# Side-chain replacements in an antibody Fv against a Pedobacter protein

The starting design is an antibody Fv, a paired VH and VL, set against a carboxypeptidase-like regulatory domain-containing protein from Pedobacter. The target sequence may represent only one domain. All structures and binding effects described here are predicted by computation, and none is measured in the laboratory.

Target sequence: MNKVFTLLLILISSVVYAQKTGSVSGRIIQSKDKTPIDYASIAIKSLKDSSVIGASTTATDGKFVFKNLQPGTYRLYAAFLGLKNSTKDFTILADKTDVNLGDLV

Starting design: VH: EVQLVESGGGLVQPGKSLKLSCEASGFTLTRLNDHWVRQAPGRGLESVAYINYDGSYTKYADAVKGRFTVSRDNAKNLLFLQMNILKSEDTAMYYCAREYGFLQYWGQGTMVTVSS VL: DIQMTQSPSSLPASLGDRVTINCQASQDTLGWLNWYQQKPGKAPKLLIYYTSSLADGVPSRFSGSGSGRDSSFTISSLESEDIGSYYCQQSVKTPWTFGPGTKLEIK

Backbone model:
């Protein structure tokens, strides 16, 4: 008489929720002649937990983009020569996910 | 112009509680996150607690989790550290520090001594 | 938590010497590495932020450099007012952790 083992396969389905992610964009320019600053170091930190979210350098036209941002409040640091006085706060809202900071000096 | 001033330190017995305060003045910048940093006599600096600018997020060092609570009252420009179940290893100078990307602003410190 | 180390732990030096303090993190700091000076009986004071930027009012004899996990702090010509302890700190991830410190003394 054969014993029948019933293997119950529990399928744990990972439901990947499509979450709206935000972005921030802008351009770093010189104050005196409005020309772009290429290769400027930029970073963003969460104002919630003070963690670094991302870092990059500006393109040759001074532009930058950070994607995949969760809703929240952030501080951008433009650190070509230093961070002091070169910051901008911004907020990603669930219903306003794309933020353009425009030209930043 | 800007100033942070700690108070509430003193001598306490092990197992007792103490509440530290930090009063901020002269700040015009907004959304400044705060830290408590301690220094045992003759030792280095140790982060103890973190609270963000609106008080919605806190973080603690493992050595103080469940015993210490950080809070703030922005209307009064006050930061607090409630210290419960104090141990001898909590003996330290306690500083409040206010960040702007890094720990830019520091108080003078208040001394806490936990001894029988 | 990000672990921080510093070397040396104690640094006797003569006036006019070039002194260098090294710092290592257990993870990449992404440039978010700061240096603080603490004089005896005083609160710490920020000297260097973001690896190499001087804080306001800090003399140019102080400098910082580094990348990734490794950073250094240099005083180009030691002055008597530079006596004290020096701490590196990462500010990339809370809790923001400090190195164990370097005690700088005039010999």
């Amino acid at each position: 008489m054969n014993k029948v083992f019933t293997l119950l396969l529990i399928l744990i389905s990972s439901v990947v929720y499509a979450q709206k992610t935000g972005s921030v964009s802008g351009r770093i320019i010189q104050s005196k002649d409005k020309t772009p600053i290429d290769y400027a170091s930029i970073a963003i930190k969460s104002l919630k937990d003070s963690s670094v979210i991302g870092a990059s350098t500006t393109a040759t036209d001074g532009k930058f983009v950070f994607k995949n941002l969760q809703p929240g409040t952030y501080r951008l640091y433009a650190a070509f020569l230093g961070l002091k006085n070169s910051t901008k706060d911004f907020t990603i809202l669930a219903d306003k996910t794309d933020v353009n900071l425009g030209d930043l000096v | 112009e800007v100033q942070l001033v700690e108070s509430g330190g003193g001598l306490v017995q092990p197992g007792k509680s103490l509440k530290l305060s930090c009063e901020a003045s002269g700040f015009t910048l907004t959304r400044l996150n705060d830290h408590w940093v301690r220094q045992a006599p003759g030792r280095g600096l140790e982060s103890v607690a973190y609270i963000n600018y609106d008080g919605s997020y806190t973080k603690y060092a493992d050595a103080v989790k469940g015993r210490f609570t950080v809070s703030r009252d922005n209307a009064k420009n006050l930061l607090f550290l409630q210290m419960n179940i104090l141990k001898s290893e909590d003996t330290a100078m306690y500083y409040c520090a206010r960040e702007y990307g890094f720990l830019q602003y520091w108080g003078q410190g208040t001394m806490v001594t936990v001894s029988s | 938590d990000i672990q921080m180390t510093q070397s040396p732990s104690s640094l006797p030096a003569s006036l006019g010497d070039r002194v260098t303090i090294n710092c290592q993190a257990s993870q990449d700091t992404l440039g978010w590495l700061n240096w603080y000076q603490q004089k005896p009986g005083k609160a710490p004071k920020l000297l260097i932020y973001y690896t190499s930027s001087l804080a306001d009012g800090v003399p140019s004899r102080f400098s910082g450099s580094g990348s990734g996990r490794d950073s250094s702090f240099t005083i180009s010509s030691l002055e008597s007012e530079d006596i004290g302890s020096y701490y590196c700190q990462q500010s990339v991830k809370t809790p923001w952790t400090f190195g164990p410190g370097t005690k700088l003394e005039i010999k």

Numbering runs sequentially along each chain. Antibody residues carry a VH or VL label, and unlabelled residues belong to the target.

The Fv sits over a target loop running from Leu47 to Val52, and over the neighbouring strands. VH Asn33, VH Tyr50 and VH Glu99 hydrogen-bond to Ser50, while VH Tyr57 lies against Lys48 and Asp49. On the strands, VH Arg31 forms a salt bridge with Asp89, VH Tyr100 meets Arg75 and Thr87, and VL Trp32 covers Ala43, Lys45 and Tyr77. Each candidate is compared with the working design, the best one so far.

## VL Val92 to Gly

Replacing VL Val92 with Gly has a neutral predicted effect. This CDR-L3 valine rests against Val52 and shares a backbone-to-backbone hydrogen bond with it. Glycine keeps the bond but loses the packing, and VL Tyr49 settles against Asn85. The main chain may matter more here than the side chain. The working design keeps valine.

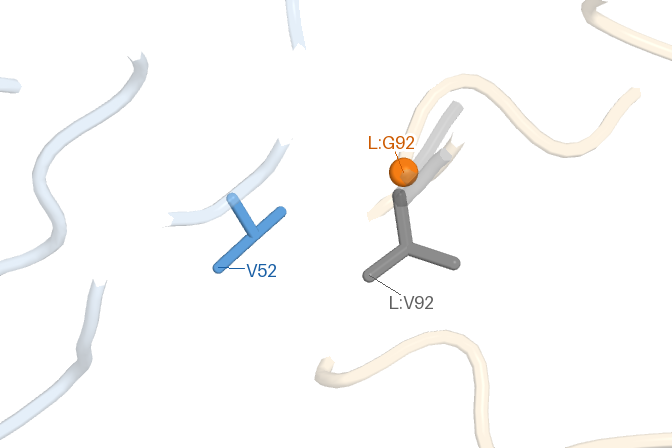
VL Val92 to Gly beside Val52, with the old side chain gray, the new one orange and target residues blue. Here and below, any dashes link polar atoms that lie close in one sampled model; some don't hold up in repeat predictions, and the text doesn't count them.

## VL Trp32 to Phe

For VL Trp32 to Phe, the predicted effect is negative. The CDR-L1 tryptophan spans Ala43, Lys45, Val52 and Tyr77. Phenylalanine holds on to most of these and picks up Ala55, but loses Tyr77. Its smaller ring probably cannot cover the whole patch, and tryptophan stays.

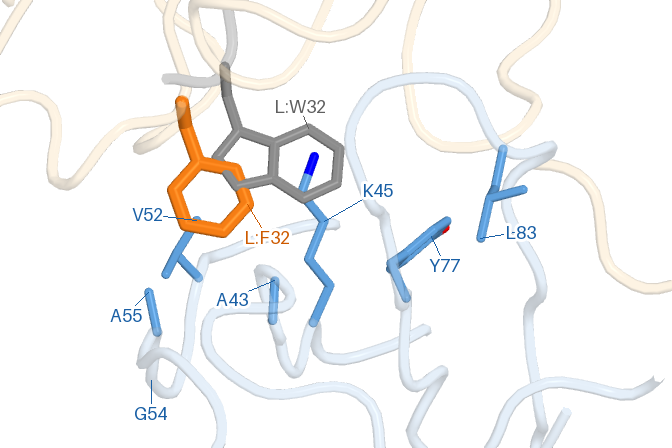
VL Trp32 to Phe among Ala43, Lys45, Val52, Ala55 and Tyr77.

## VL Tyr50 to Gly

VL Tyr50 to Gly leaves predicted binding about the same. In CDR-L2, the tyrosine only grazes Ser41 and Ala79, and glycine makes no lasting contact. A ring so loosely engaged apparently contributes little. The replacement is not adopted.

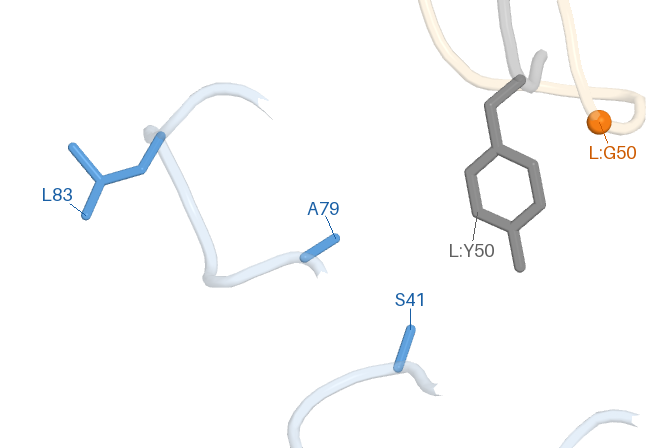
VL Tyr50 to Gly near Ser41, Ala79 and Leu83.

## VH Leu32 to Gly

The predicted effect of VH Leu32 to Gly is negative. This CDR-H1 leucine merely brushes Arg75. With glycine that contact goes, and the adjacent VH Arg31 also stops packing against Leu47. Leucine may support the shape of its loop, which flexible glycine would do poorly. It remains in the working design.

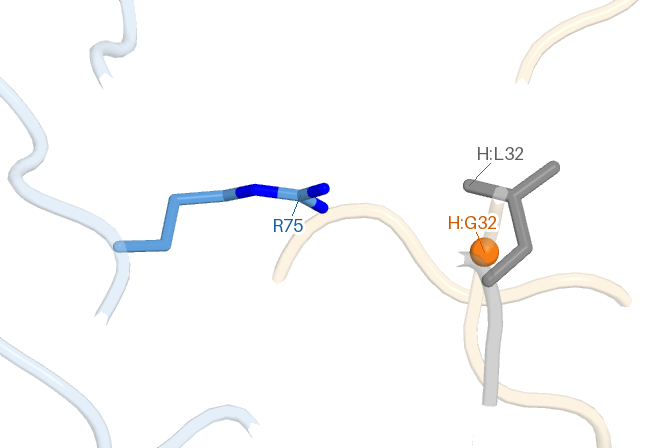
VH Leu32 to Gly next to Arg75.

## VH Tyr57 to Lys

Changing VH Tyr57 to Lys has a large negative predicted effect. The CDR-H2 tyrosine lies against Lys48 and Asp49. With lysine, the complex cannot be modelled reliably, so there are no new contacts to interpret. Losing a flat packing surface and putting positive charge near Lys48 are both plausible causes. Tyrosine is retained.

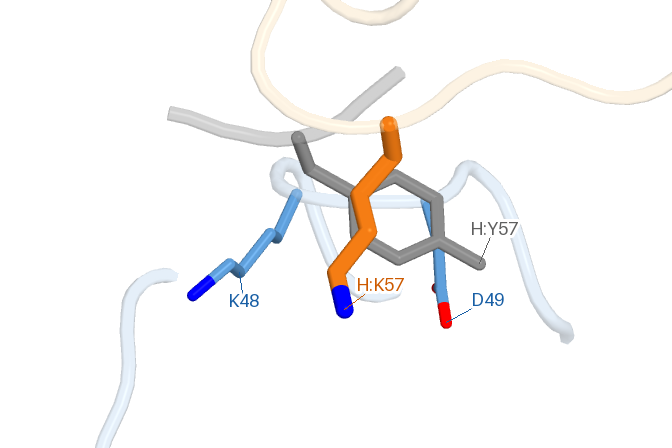
VH Tyr57 to Lys alongside Lys48 and Asp49.

## VL Trp32 to Leu

With VL Trp32 to Leu, the predicted effect is strongly negative. No trustworthy binding arrangement emerges to succeed tryptophan's packing on Ala43, Lys45, Val52 and Tyr77. Tryptophan outperforms phenylalanine, and leucine falls much further, which suggests that this patch needs a broad aromatic face as well as hydrophobicity. Tryptophan stays again.

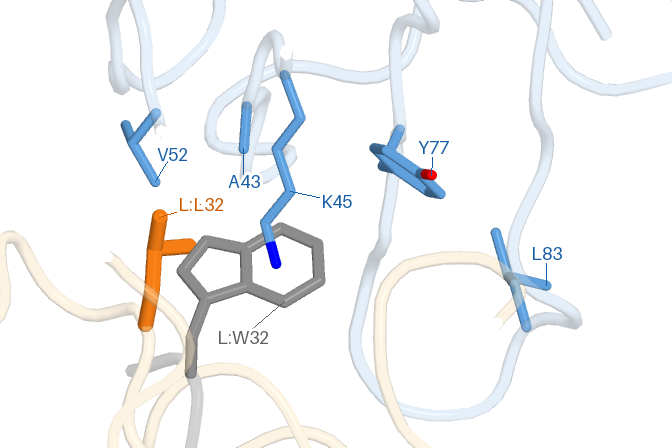
VL Trp32 to Leu near Ala43, Lys45, Val52, Tyr77 and Leu83.

## VH Thr30 to Trp

VH Thr30 to Trp makes no appreciable difference to predicted binding. Both residues hydrogen-bond to Arg75 through their own backbone in CDR-H1, an interaction that needs no particular side chain. The added ring finds no steady partner, and the working design keeps threonine.

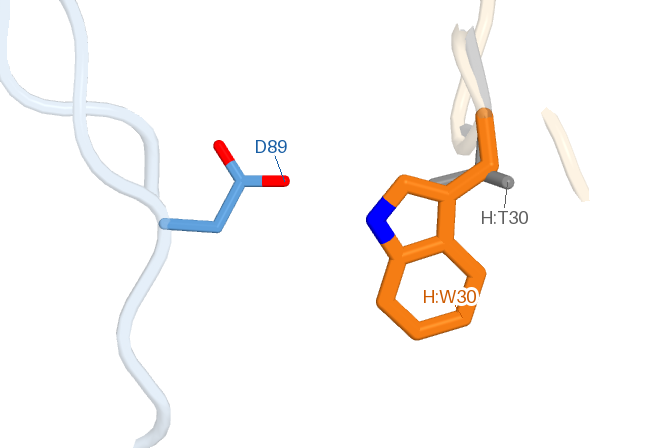
VH Thr30 to Trp in the vicinity of Asp89.

## VL Ser53 to Arg

The candidate carrying VL Ser53 to Arg is predicted to be neutral. The CDR-L2 serine just reaches Gly82, whereas arginine hydrogen-bonds to the backbone of Phe80 and leans on Leu81. These new contacts bring no clear gain, perhaps because immobilizing a long side chain has its own cost. Serine remains.

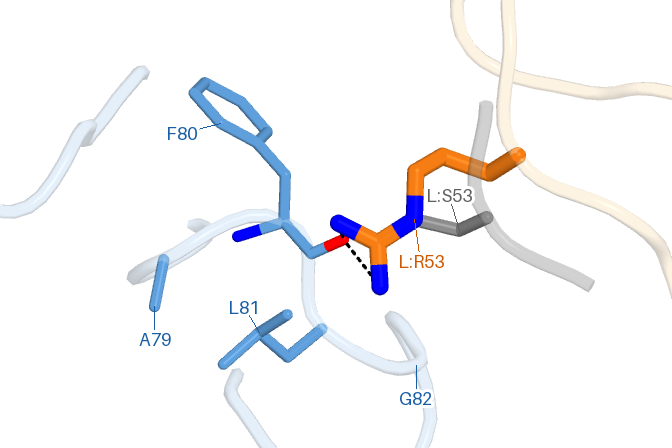
VL Ser53 to Arg beside Ala79, Phe80, Leu81 and Gly82.

## VH Tyr100 to Phe

Predicted binding holds steady with VH Tyr100 to Phe. The CDR-H3 tyrosine packs against Arg75 and Thr87 and hydrogen-bonds to the latter. Phenylalanine, lacking the hydroxyl, keeps only Arg75. The Thr87 contacts therefore seem dispensable, though the candidate offers no advantage and is set aside.

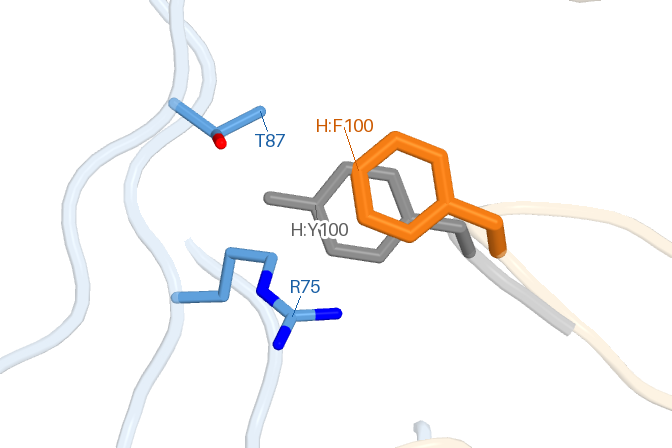
VH Tyr100 to Phe near Arg75 and Thr87.

## VH Tyr100 to Leu

VH Tyr100 to Leu also has a neutral predicted effect. Leucine likewise gives up Thr87 while resting against Arg75. Unlike VL position 32, this site appears not to need an aromatic ring. The working design is still the starting sequence.

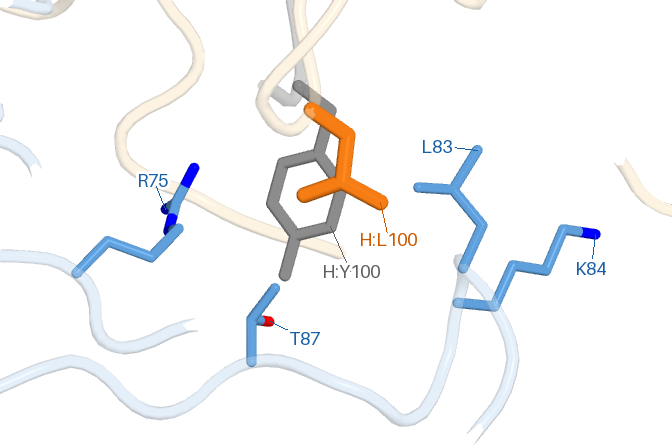
VH Tyr100 to Leu with Arg75, Leu83, Lys84 and Thr87.

## VL Tyr50 to Arg

For VL Tyr50 to Arg, the predicted effect is positive. Where tyrosine skims Ser41 and Ala79, arginine makes a hydrogen bond to Ser41. The neighbouring VL Tyr49 also gains packing and a hydrogen bond with Asn85. A long hydrogen-bond donor may suit this polar spot better than a loosely placed ring, although the benefit could also come through VL Tyr49. This candidate becomes the working design.

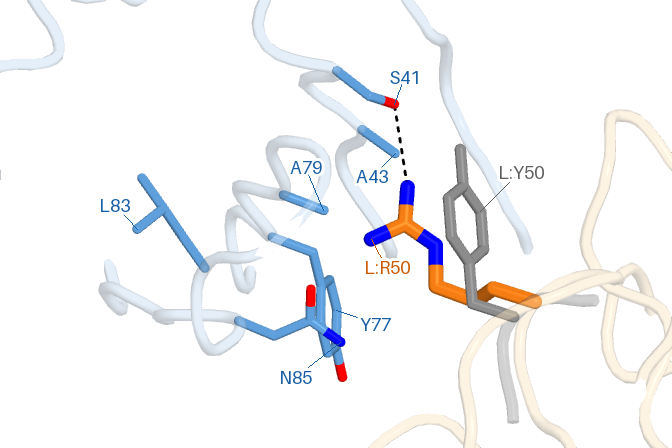
VL Tyr50 to Arg among Ser41, Ala43, Tyr77, Ala79 and Asn85.

## VH Gln104 to Asn

Shortening VH Gln104 to Asn is neutral in the prediction. Neither amide makes steady contact with the target from this CDR-H3 position, so the change in length has little to act on. Glutamine is kept.

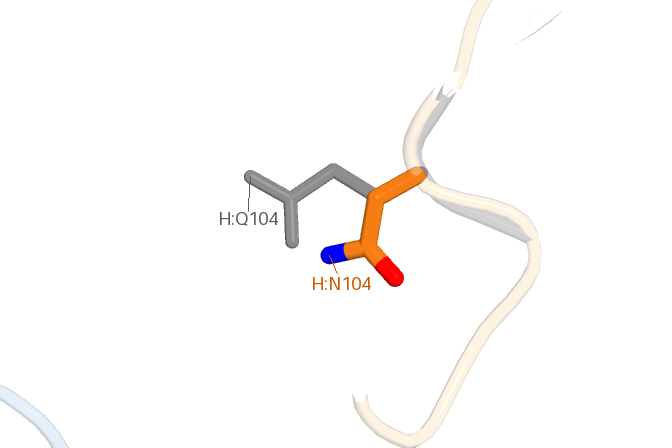
VH Gln104 to Asn, with no target residue close enough to be drawn.

## VL Gly31 to Lys

The predicted effect of VL Gly31 to Lys is negligible. Although this CDR-L1 position adjoins VL Trp32, neither glycine nor lysine engages the target. The added charge appears tolerated but unused, and glycine stays.

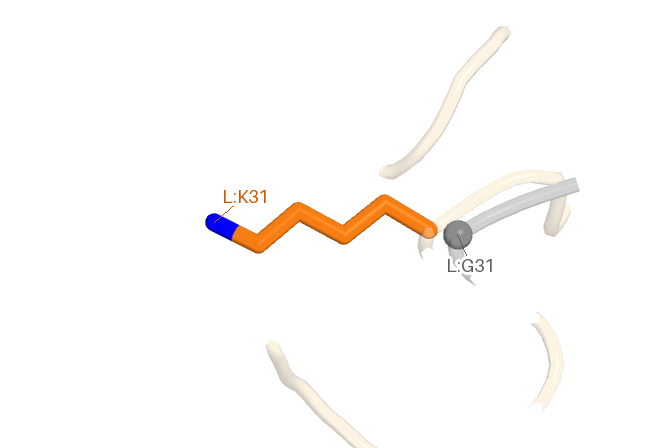
VL Gly31 to Lys, with no target residue near enough to appear.

## VH Leu103 to Lys

Replacing VH Leu103 with Lys has a positive predicted effect. Neither side chain holds a contact with the target, but the rest of CDR-H3 changes partners. VH Glu99 gains a salt bridge with Lys45, and VH Phe102 packs against Tyr77 and Asn85, while VH Tyr100 lets go of Arg75 and Thr87.

The benefit is probably indirect, with the loop trading its old contacts for charge pairing and aromatic packing. The contacts do not reveal why lysine prompts this shift. The working design now carries both VL Arg50 and VH Lys103.

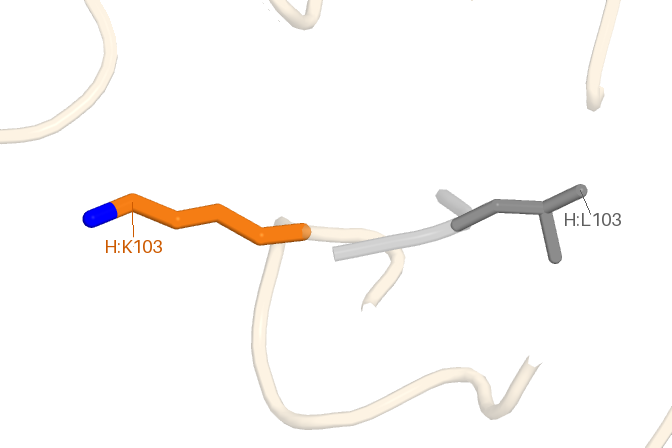
VH Leu103 to Lys, with the old binder laid onto the new pose and no target residue close enough to be drawn.

## VL Arg50 to Tyr

Returning VL Arg50 to Tyr has a neutral predicted effect. Packing against Ser41 takes the place of the hydrogen bond to it. Elsewhere, VH Tyr50 regains a hydrogen bond to the backbone of Ser50, and the VL Ser91 backbone regains one to Lys45. These may compensate, so arginine's earlier advantage seems to depend on context and is not evident alongside VH Lys103. With no gain from reverting, arginine stays.

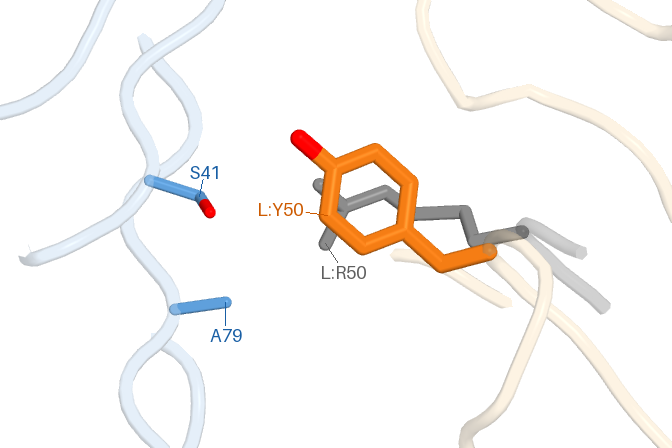
VL Arg50 to Tyr near Ser41 and Ala79.

## VH Arg31 to Leu

VH Arg31 to Leu produces no clear change in predicted binding. Leucine preserves this CDR-H1 position's packing on Leu47 and its backbone hydrogen bond to Arg75, but cannot form the salt bridge with Asp89. That charge pair seems to add little, as is common where water competes for the charges. The working design keeps arginine.

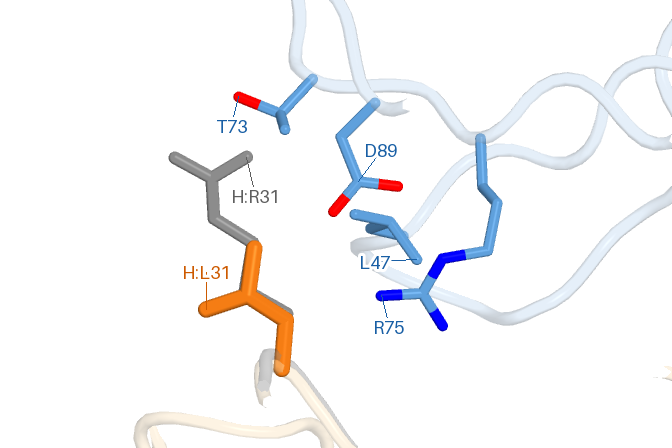
VH Arg31 to Leu among Leu47, Thr73, Arg75 and Asp89.

## The final design

The best design overall carries VL Tyr50 to Arg and VH Leu103 to Lys. Its predicted improvement over the start is large, and its interface is modelled with confidence.

Final design: VH: EVQLVESGGGLVQPGKSLKLSCEASGFTLTRLNDHWVRQAPGRGLESVAYINYDGSYTKYADAVKGRFTVSRDNAKNLLFLQMNILKSEDTAMYYCAREYGFKQYWGQGTMVTVSS VL: DIQMTQSPSSLPASLGDRVTINCQASQDTLGWLNWYQQKPGKAPKLLIYRTSSLADGVPSRFSGSGSGRDSSFTISSLESEDIGSYYCQQSVKTPWTFGPGTKLEIK

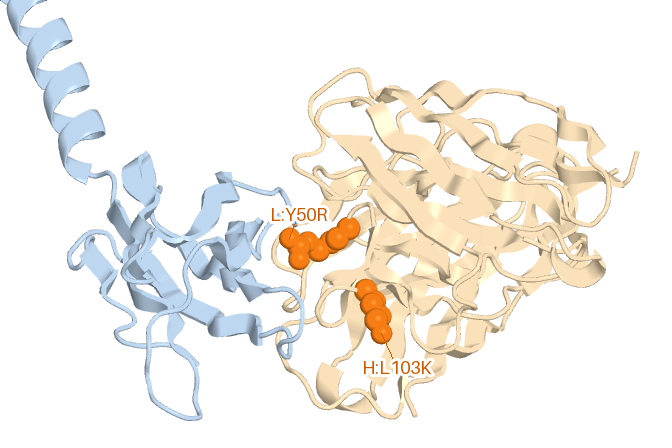
The whole final complex, with the target pale blue, the binder pale orange and side chains that differ from the start shown as orange spheres.

## What this target wants from a binder

The predictions favor large aromatic side chains at two positions: VL Trp32 across Ala43, Lys45, Val52 and Tyr77, and VH Tyr57 against Lys48 and Asp49. Around them, VH Asn33, VH Tyr50 and VH Glu99 supply hydrogen bonds to Ser50, though no candidate tests these residues.

They also favor lysine at VH position 103, which accompanies VH Glu99 pairing with Lys45 and VH Phe102 packing on Tyr77, Ala79 and Asn85. At VL position 50, arginine offers a hydrogen bond to Ser41, but tyrosine does about as well once VH Lys103 is present.

VH positions 30, 31 and 100 and VL position 92 tolerate the replacements tried, while changes at VH position 104 and VL positions 31 and 53 bring no clear gain. The replacements to avoid, on these predictions, are a smaller side chain at VL position 32, lysine at VH position 57, and glycine at VH position 32, where leucine seems to support the loop despite hardly meeting the target.